# A nanobody against a bacterial antibiotic biosynthesis monooxygenase

An arginine stands out on one helix of this bacterial antibiotic biosynthesis monooxygenase, with aspartates and isoleucines as its neighbours. A nanobody at this site meets positive charge, negative charge and nonpolar surface close together.

Target sequence: MTIKTISETVNLQDQPAYIIKMRAKSGNGDKLFKLATIGMEKSGASDRFIILREDDDPDVLWNVEVFRSAEAKEGYETSALADELRDEIIDLLAEPPMRIAVHPYSALPLNQSVN

Starting nanobody: QVQLVETGGGLVQPGGSLRLSCTASGFNQDEMYHRWVRQAPGKGLEWLSGIYYEKGHPTYADSVKGRFTISRDNAKNTLYLQMNSLQPDDTAVYFCAASPAHEIHFITELAHGGYWGQGTQVTVSS

Structure prediction before any mutation:
């Protein structure tokens, strides 16, 4: 195999992504985390999906999701089940969620070895 | 860019009525699911009602069924919540939210895969 080209680094910067913060109602962080993990496992449009829990507040979750491409993000189809789950998630939240649309700038390769 | 702005909140006596408005800009409403959500003082969010753009069936939480009516004016890009028979327990900040139905991938994107207004205060007190 030939050495990978610089175009792979440029492709990362072309991938749309979201940074997402959710605060569960007090004591409901574990439920929110379980639902977020189920959503991550069912995602088919993403290259990277990182769910983070704040060290000092277990009811606060952050999510970084990087889509394979703009086409993959826009080609995802919805279902009636997804709509029902979305409304149930809202009842779990302490406040409106935050979402920031971004593009990654730089990252280590996903298979980076530990030295 | 995408913006939702709620108006129509205020102070009302028990038994009174208010109509909230949510004006949307910056997206195609034909592909959106709209909802009203509230947050009472010191409490978390409570979903109240939702509606799809076209001939969608409006749905309601049990706590407001029969008293609140969600509706849309497509020509004005505006969502409404008619609230009747208001009681002190209805005191809250009321939010309008919308999300593109075709972008729903998974629960975490669904929870905040939409746009939210700043909220409007409704206070029910004598």
């Amino acid at each position: 195999m030939t050495i990978k080209t610089i175009s792979e680094t440029v492709n990362l910067q072309d991938q749309p992504a979201y940074i997402i913060k959710m605060r569960a109602k007090s004591g409901n962080g574990d439920k929110l985390f379980k639902l977020a993990t189920i959503g991550m496992e069912k995602s088919g449009a993403s290259d990277r999906f990182i769910i983070l829990r704040e060290d000092d507040d277990p009811d606060v979750l952050w999510n970084v999701e990087v889509f394979r491409s703009a086409e993959a993000k826009e080609g995802y189809e919805t279902s009636a089940l997804a709509d029902e789950l979305r409304d149930e998630i809202i009842d779990l939240l302490a406040e409106p969620p935050m979402r920031i649309a971004v593009h990654p700038y730089s990252a280590l390769p996903l298979n980076q070895s530990v030295n | 860019q995408v913006q939702l702005v709620e108006t129509g909140g205020g102070l009302v006596q028990p038994g009174g009525s208010l109509r909230l408005s949510c004006t949307a800009s910056g997206f195609n409403q034909d592909e959106m699911y709209h909802r009203w959500v509230r947050q009472a003082p010191g409490k978390g969010l409570e979903w109240l009602s939702g509606i799809y753009y076209e001939k969608g069936h409006p749905t309601y939480a049990d706590s407001v069924k029969g008293r609140f009516t969600i509706s849309r004016d497509n020509a004005k890009n505006t969502l409404y919540l008619q609230m009747n028979s208001l009681q002190p327990d209805d005191t809250a900040v009321y939010f309008c939210a919308a999300s593109p139905a075709h972008e729903i991938h998974f629960i975490t994107e669904l929870a905040h895969g939409g746009y939210w207004g700043q909220g409007t205060q409704v206070t029910v007190s004598s």

Every structure here is predicted, and every binding outcome is computed from those structures rather than measured. Numbering is sequential along each chain, with no antibody scheme.

At the start, the arginine, target R86, lies by nanobody Y33 and R35 in CDR1. The framework covers target I90 and P96, while CDR3 reaches target I20, G39, Y76 and R99. All changes are in the nanobody, and each mutant is made from the best design so far, called the reference.

## I104F/A111P

In CDR3, I104 rests on target T78 and A111 grazes target M22. The mutant comes out behind in the prediction and cannot be placed reliably. Proline may restrict the loop, or phenylalanine may fit poorly.

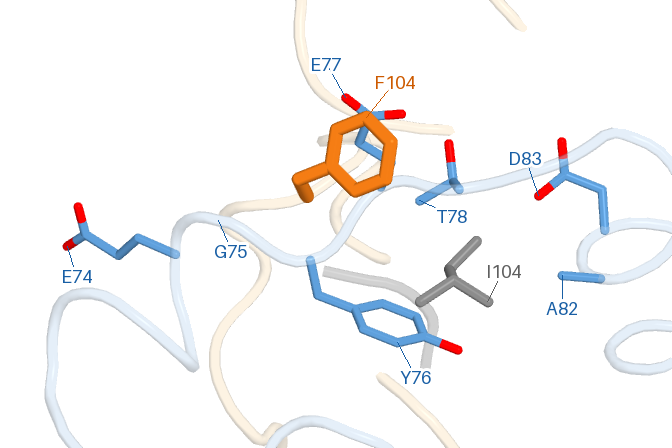
I104F, with the old side chain gray, the new one orange, and target residues including Y76 and T78 blue. Throughout, dashed lines are the polar contacts of just the one model drawn; a bond that most other predictions lack is treated as absent in the text.

## H105Y/L110Q

H105 lies against target Y76, while L110 has no consistent partner. Predicted affinity decreases. Without a dependable pose, the contacts cannot explain why.

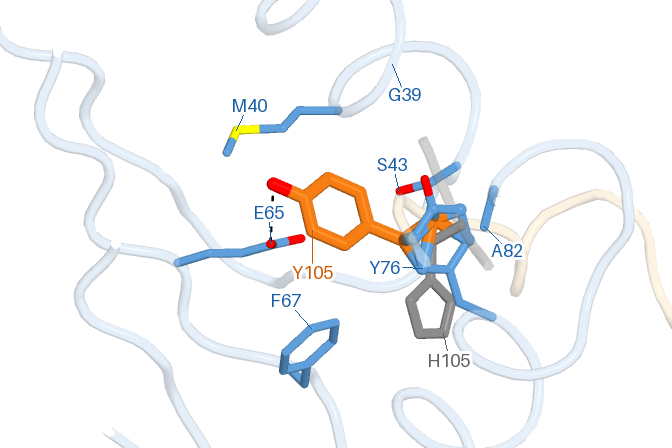
H105Y near target S43, F67 and Y76.

## T108V/A111L

T108 makes no lasting contact, and A111 only just reaches target M22. The modelled interface improves, and this mutant becomes the reference. V108 meets target G39 and Y76. L111 settles against target A36, G39 and F49, with a backbone hydrogen bond to target N63. Together the changes probably fill a nonpolar recess between helix and strands.

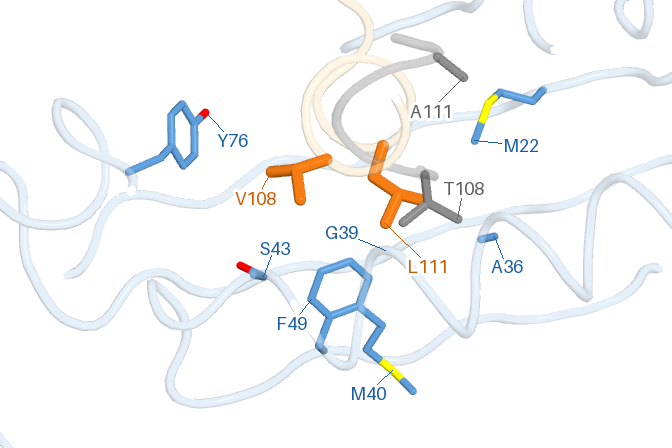
T108V/A111L among target A36, G39, F49 and Y76.

## Y33T/R35Y

Y33 leans on target R86, while R35 touches target I90 and brings a like charge close to that arginine. Predicted affinity decreases sharply, and no reliable pose emerges. Any relief of repulsion seems outweighed by reshaping these CDR1 side chains.

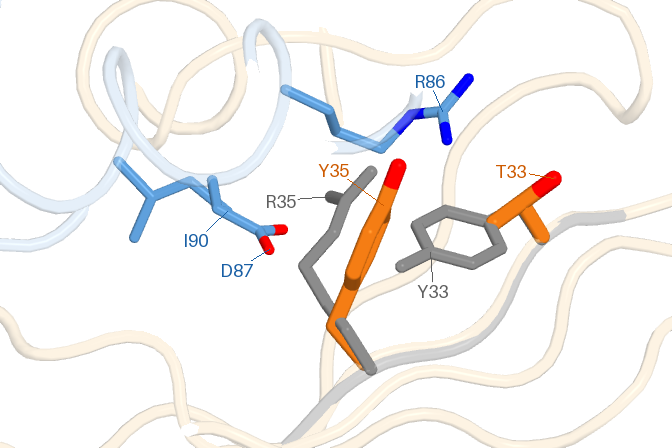
Y33T/R35Y beside target R86, D87 and I90.

## L111Y/H112Y

L111 occupies the recess by target F49. H112 now sits among target Y18, F67 and Y76, hydrogen bonding to target E65 and Y76 and, through its backbone, R99. The mutant comes out far behind in the prediction, its placement uncertain. Two tyrosines may be too bulky for these closely fitted positions.

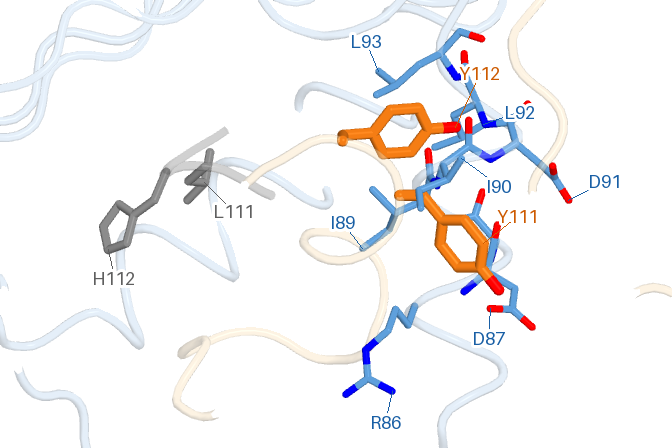
L111Y/H112Y with target R86, I89, I90 and L93.

## I104W/G113S

The backbone of I104 hydrogen bonds to target R86, and G113 skims target I20, P97 and R99. The modelled interface deteriorates badly. There is no trustworthy pose to show whether tryptophan's bulk or the loss of glycine's flexibility is responsible.

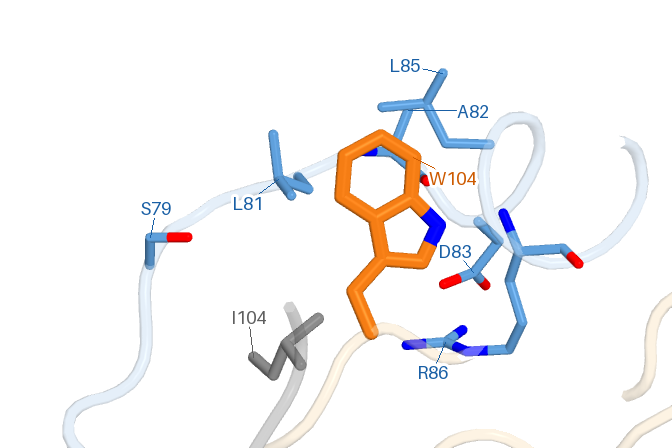
I104W near target S79, D83 and R86.

## T59V/L110Y

T59 in CDR2 brushes target D83, while L110 now nestles against target M22, I89 and L93. Predicted affinity decreases greatly, leaving the pose unresolved. A rigid, hydroxyl-tipped ring may suit this nonpolar patch less than leucine does, though T59V could contribute.

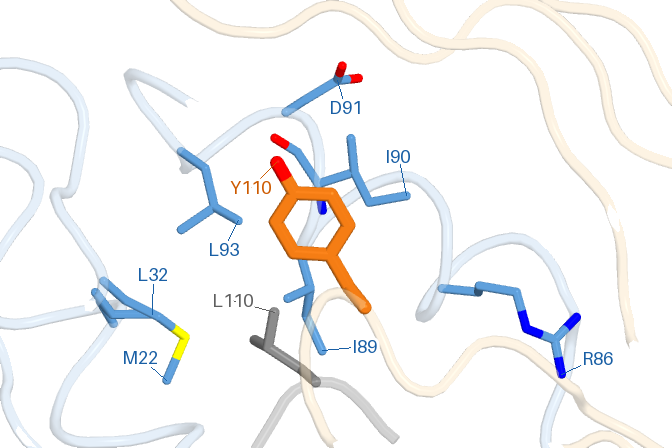
L110Y by target M22, I89 and L93.

## V108L/G114T

V108 contacts target G39 and Y76, and G114 lightly touches target R99. The mutant comes out about level in the prediction and is not kept. L108 also reaches target S43, and the T114 backbone hydrogen bonds to target R99. Nanobody L111 loses target A36 and G39, which may cancel those gains.

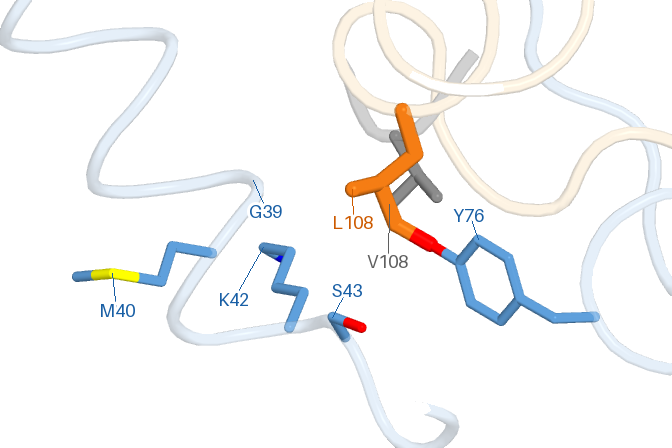
V108L with target G39, S43 and Y76.

## F106T/G113E

F106 covers target L85, R86, I89 and I90, while G113 lies at the edge of target I20, P97 and R99. The modelled interface deteriorates severely, with no settled pose. Removing the ring from the helix and putting a charge near nonpolar residues could both be costly.

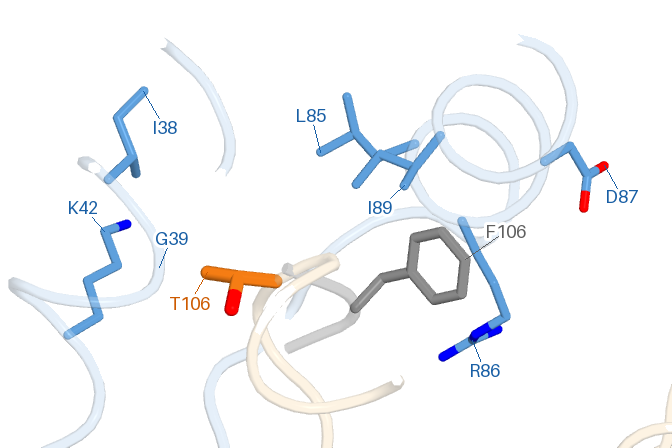
F106T alongside target L85, R86 and I89.

## Y52F/G114A

Y52 in CDR2 rests against target R86 and hydrogen bonds to it; G114 grazes target R99. This pair comes out far behind in the prediction, without a reliable placement. Position 114 accepts threonine in an earlier mutant, so suspicion falls on the missing hydroxyl, but neither change is isolated.

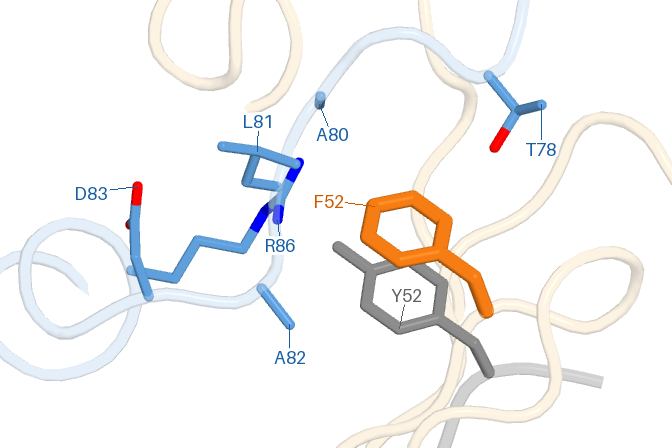
Y52F facing target D83 and R86.

## E103Y/Y115D

E103 lies against target Y76, and Y115 against target R99. Predicted affinity is essentially unchanged, so the reference stays. Y103 meets target E77, and D115 forms a salt bridge with target R99. The new contacts appear to be worth about as much as the old.

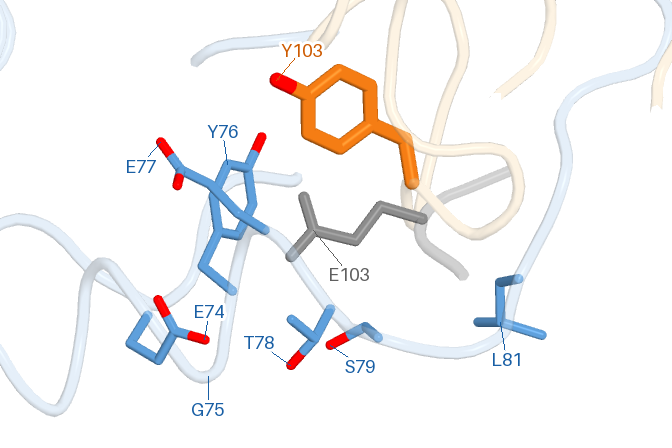
E103Y near target Y76, E77 and T78.

## Y33F/T59V

Y33 contacts target R86, and T59 just reaches target D83. Predicted affinity decreases steeply, and the pose is uncertain. Each change removes a hydroxyl while roughly preserving shape, but the reference's contacts do not explain so large a loss.

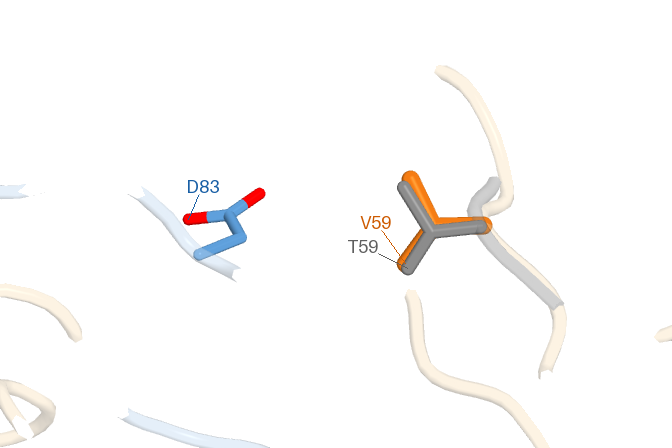
T59V next to target D83.

## H102G/H112G

H102 skims target E74, Y76 and T78, whereas H112 holds its aromatic contacts and hydrogen bonds around target Y18, E65 and Y76. The mutant probably comes out behind in the prediction. The pose shifts, and both glycines make only glancing contacts. Losing the H112 network is a plausible cost.

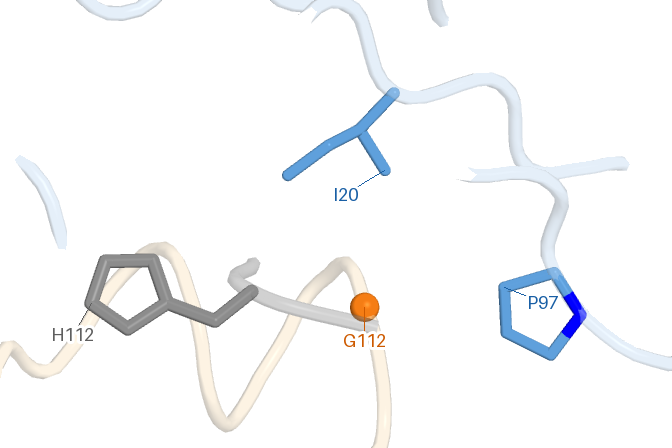
H112G with target I20 and P97.

## R35L/G114E

R35 touches target I90 close to target R86, and G114 brushes target R99. The modelled interface deteriorates greatly, leaving no dependable pose. Both changes look reasonable by charge alone, so the result suggests that arginine's reach or glycine's flexibility matters more.

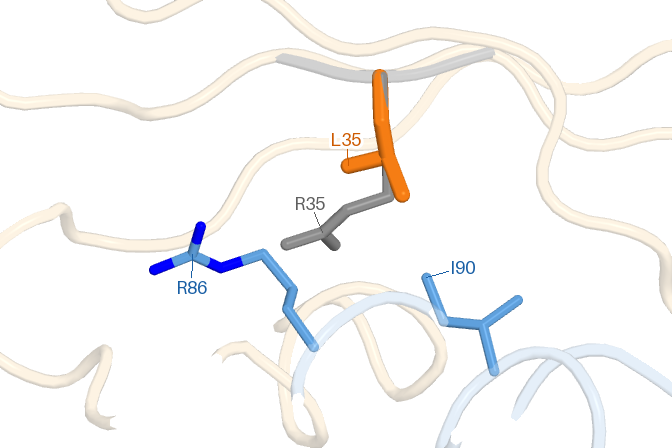
R35L beside target R86 and I90.

## E103D/I107S

E103 meets target Y76, and I107 fits against target L35, I38, G39 and I89. The modelled interface holds about steady, and the reference is retained. D103 makes only faint contacts, S107 touches target R86, and nanobody F106 loses target R86 and I89. The isoleucine seems less necessary than its contacts suggest.

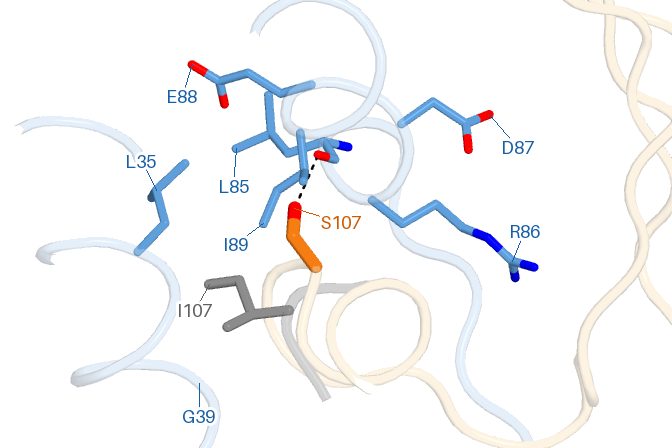
I107S among target L35, G39, R86 and I89.

## I107G/E109G

I107 occupies that same nonpolar patch, while E109 forms a salt bridge with target R86. Predicted affinity increases, and both changes join T108V/A111L in the reference. G107 only grazes target L85, G109 has no regular partner, and nanobody Y52 loses its hydrogen bond to target R86. These contacts do not explain the gain; the glycines may let CDR3 adopt a less strained shape.

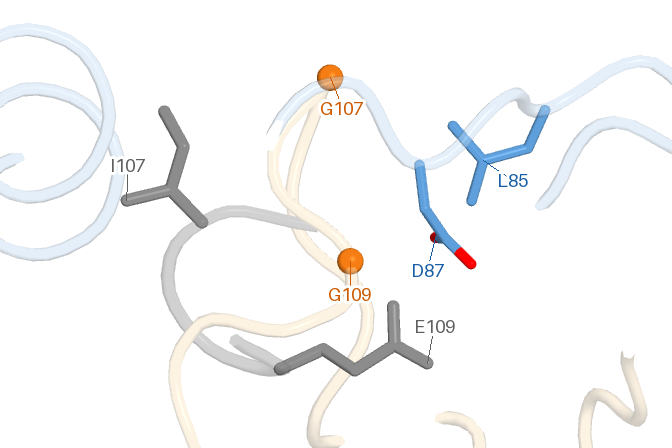
I107G/E109G with target L85 and D87.

## E103G/G113L

In this reference, E103 hydrogen bonds to target Y18 and pairs with the charge of target R99. G113 scarcely reaches target I20, M22 and P97. The mutant comes out ahead in the prediction and becomes the reference. In a shifted pose, G103 and target T78 share a backbone hydrogen bond, and L113 lodges among target M22, R86, I89 and P97. Added nonpolar burial and a freer backbone may both help.

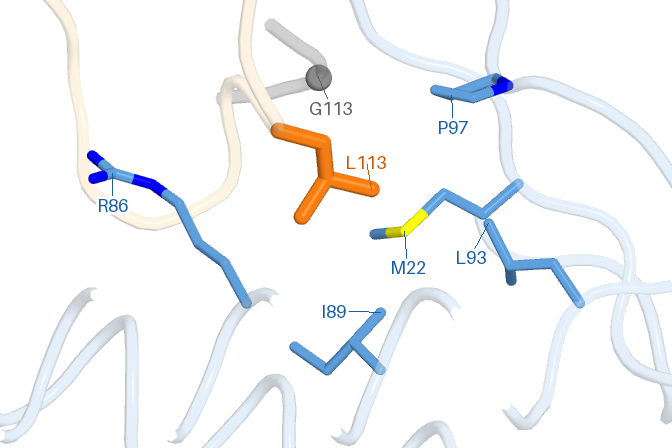
G113L amid target M22, R86, I89 and P97.

## Y52E/H112G

Y52 now touches and hydrogen bonds to target D83. H112 lies against target Y18 and R99, hydrogen bonding to the latter. The modelled interface deteriorates. E52 finds no stable partner, and G112 merely skims target I20 and P97. Repulsion from target D83 and the missing histidine ring are both plausible causes.

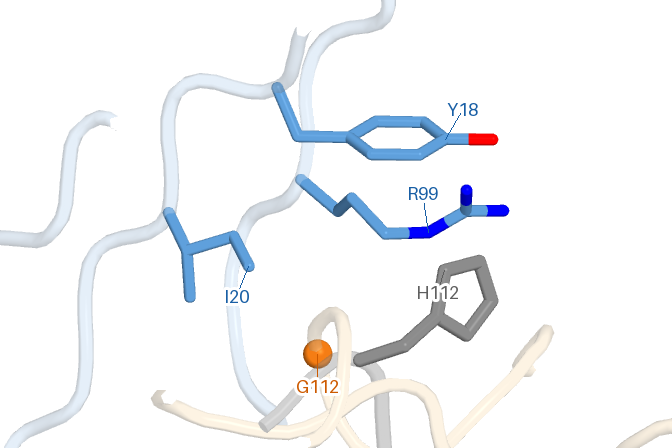
H112G near target Y18, I20 and R99.

## E103G/I107G/T108V/E109G/A111L/G113L

The best design carries these six changes. It comes out far ahead of the start in the prediction, and its interface is modelled with moderate confidence.

Final nanobody: QVQLVETGGGLVQPGGSLRLSCTASGFNQDEMYHRWVRQAPGKGLEWLSGIYYEKGHPTYADSVKGRFTISRDNAKNTLYLQMNSLQPDDTAVYFCAASPAHGIHFGVGLLHLGYWGQGTQVTVSS

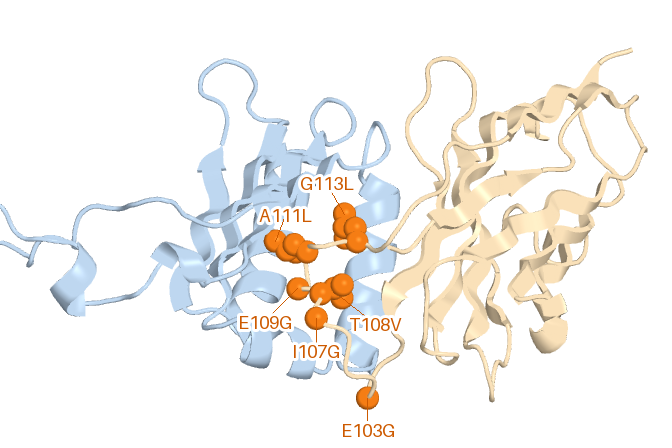
The whole final complex, with the target pale blue, the nanobody pale orange and the changed side chains as orange spheres.

The predictions favor aliphatic side chains at nanobody positions 108, 110, 111 and 113, with L111 and L113 covering the nonpolar surface around target M22, F49 and I89. They also favor glycine at 103, 107 and 109, whose backbones end up hydrogen bonding to target T78, K73 and R86, respectively. Because the changes come in pairs, individual contributions remain uncertain.

Around this core, the predictions favor keeping polar side chains: nanobody Y33 and R35 at target D87, Y52 at target D83, and H112 at target Y18 and R99. Framework residues V37, L45, W47, F95 and W116, never varied here, supply nonpolar and aromatic contacts along the target from D87 to P97.

The changes to avoid are those found in mutants with lower predicted affinity, chiefly tyrosine at nanobody positions 110 to 112, glycine at 112, and replacements of Y33, R35 or Y52.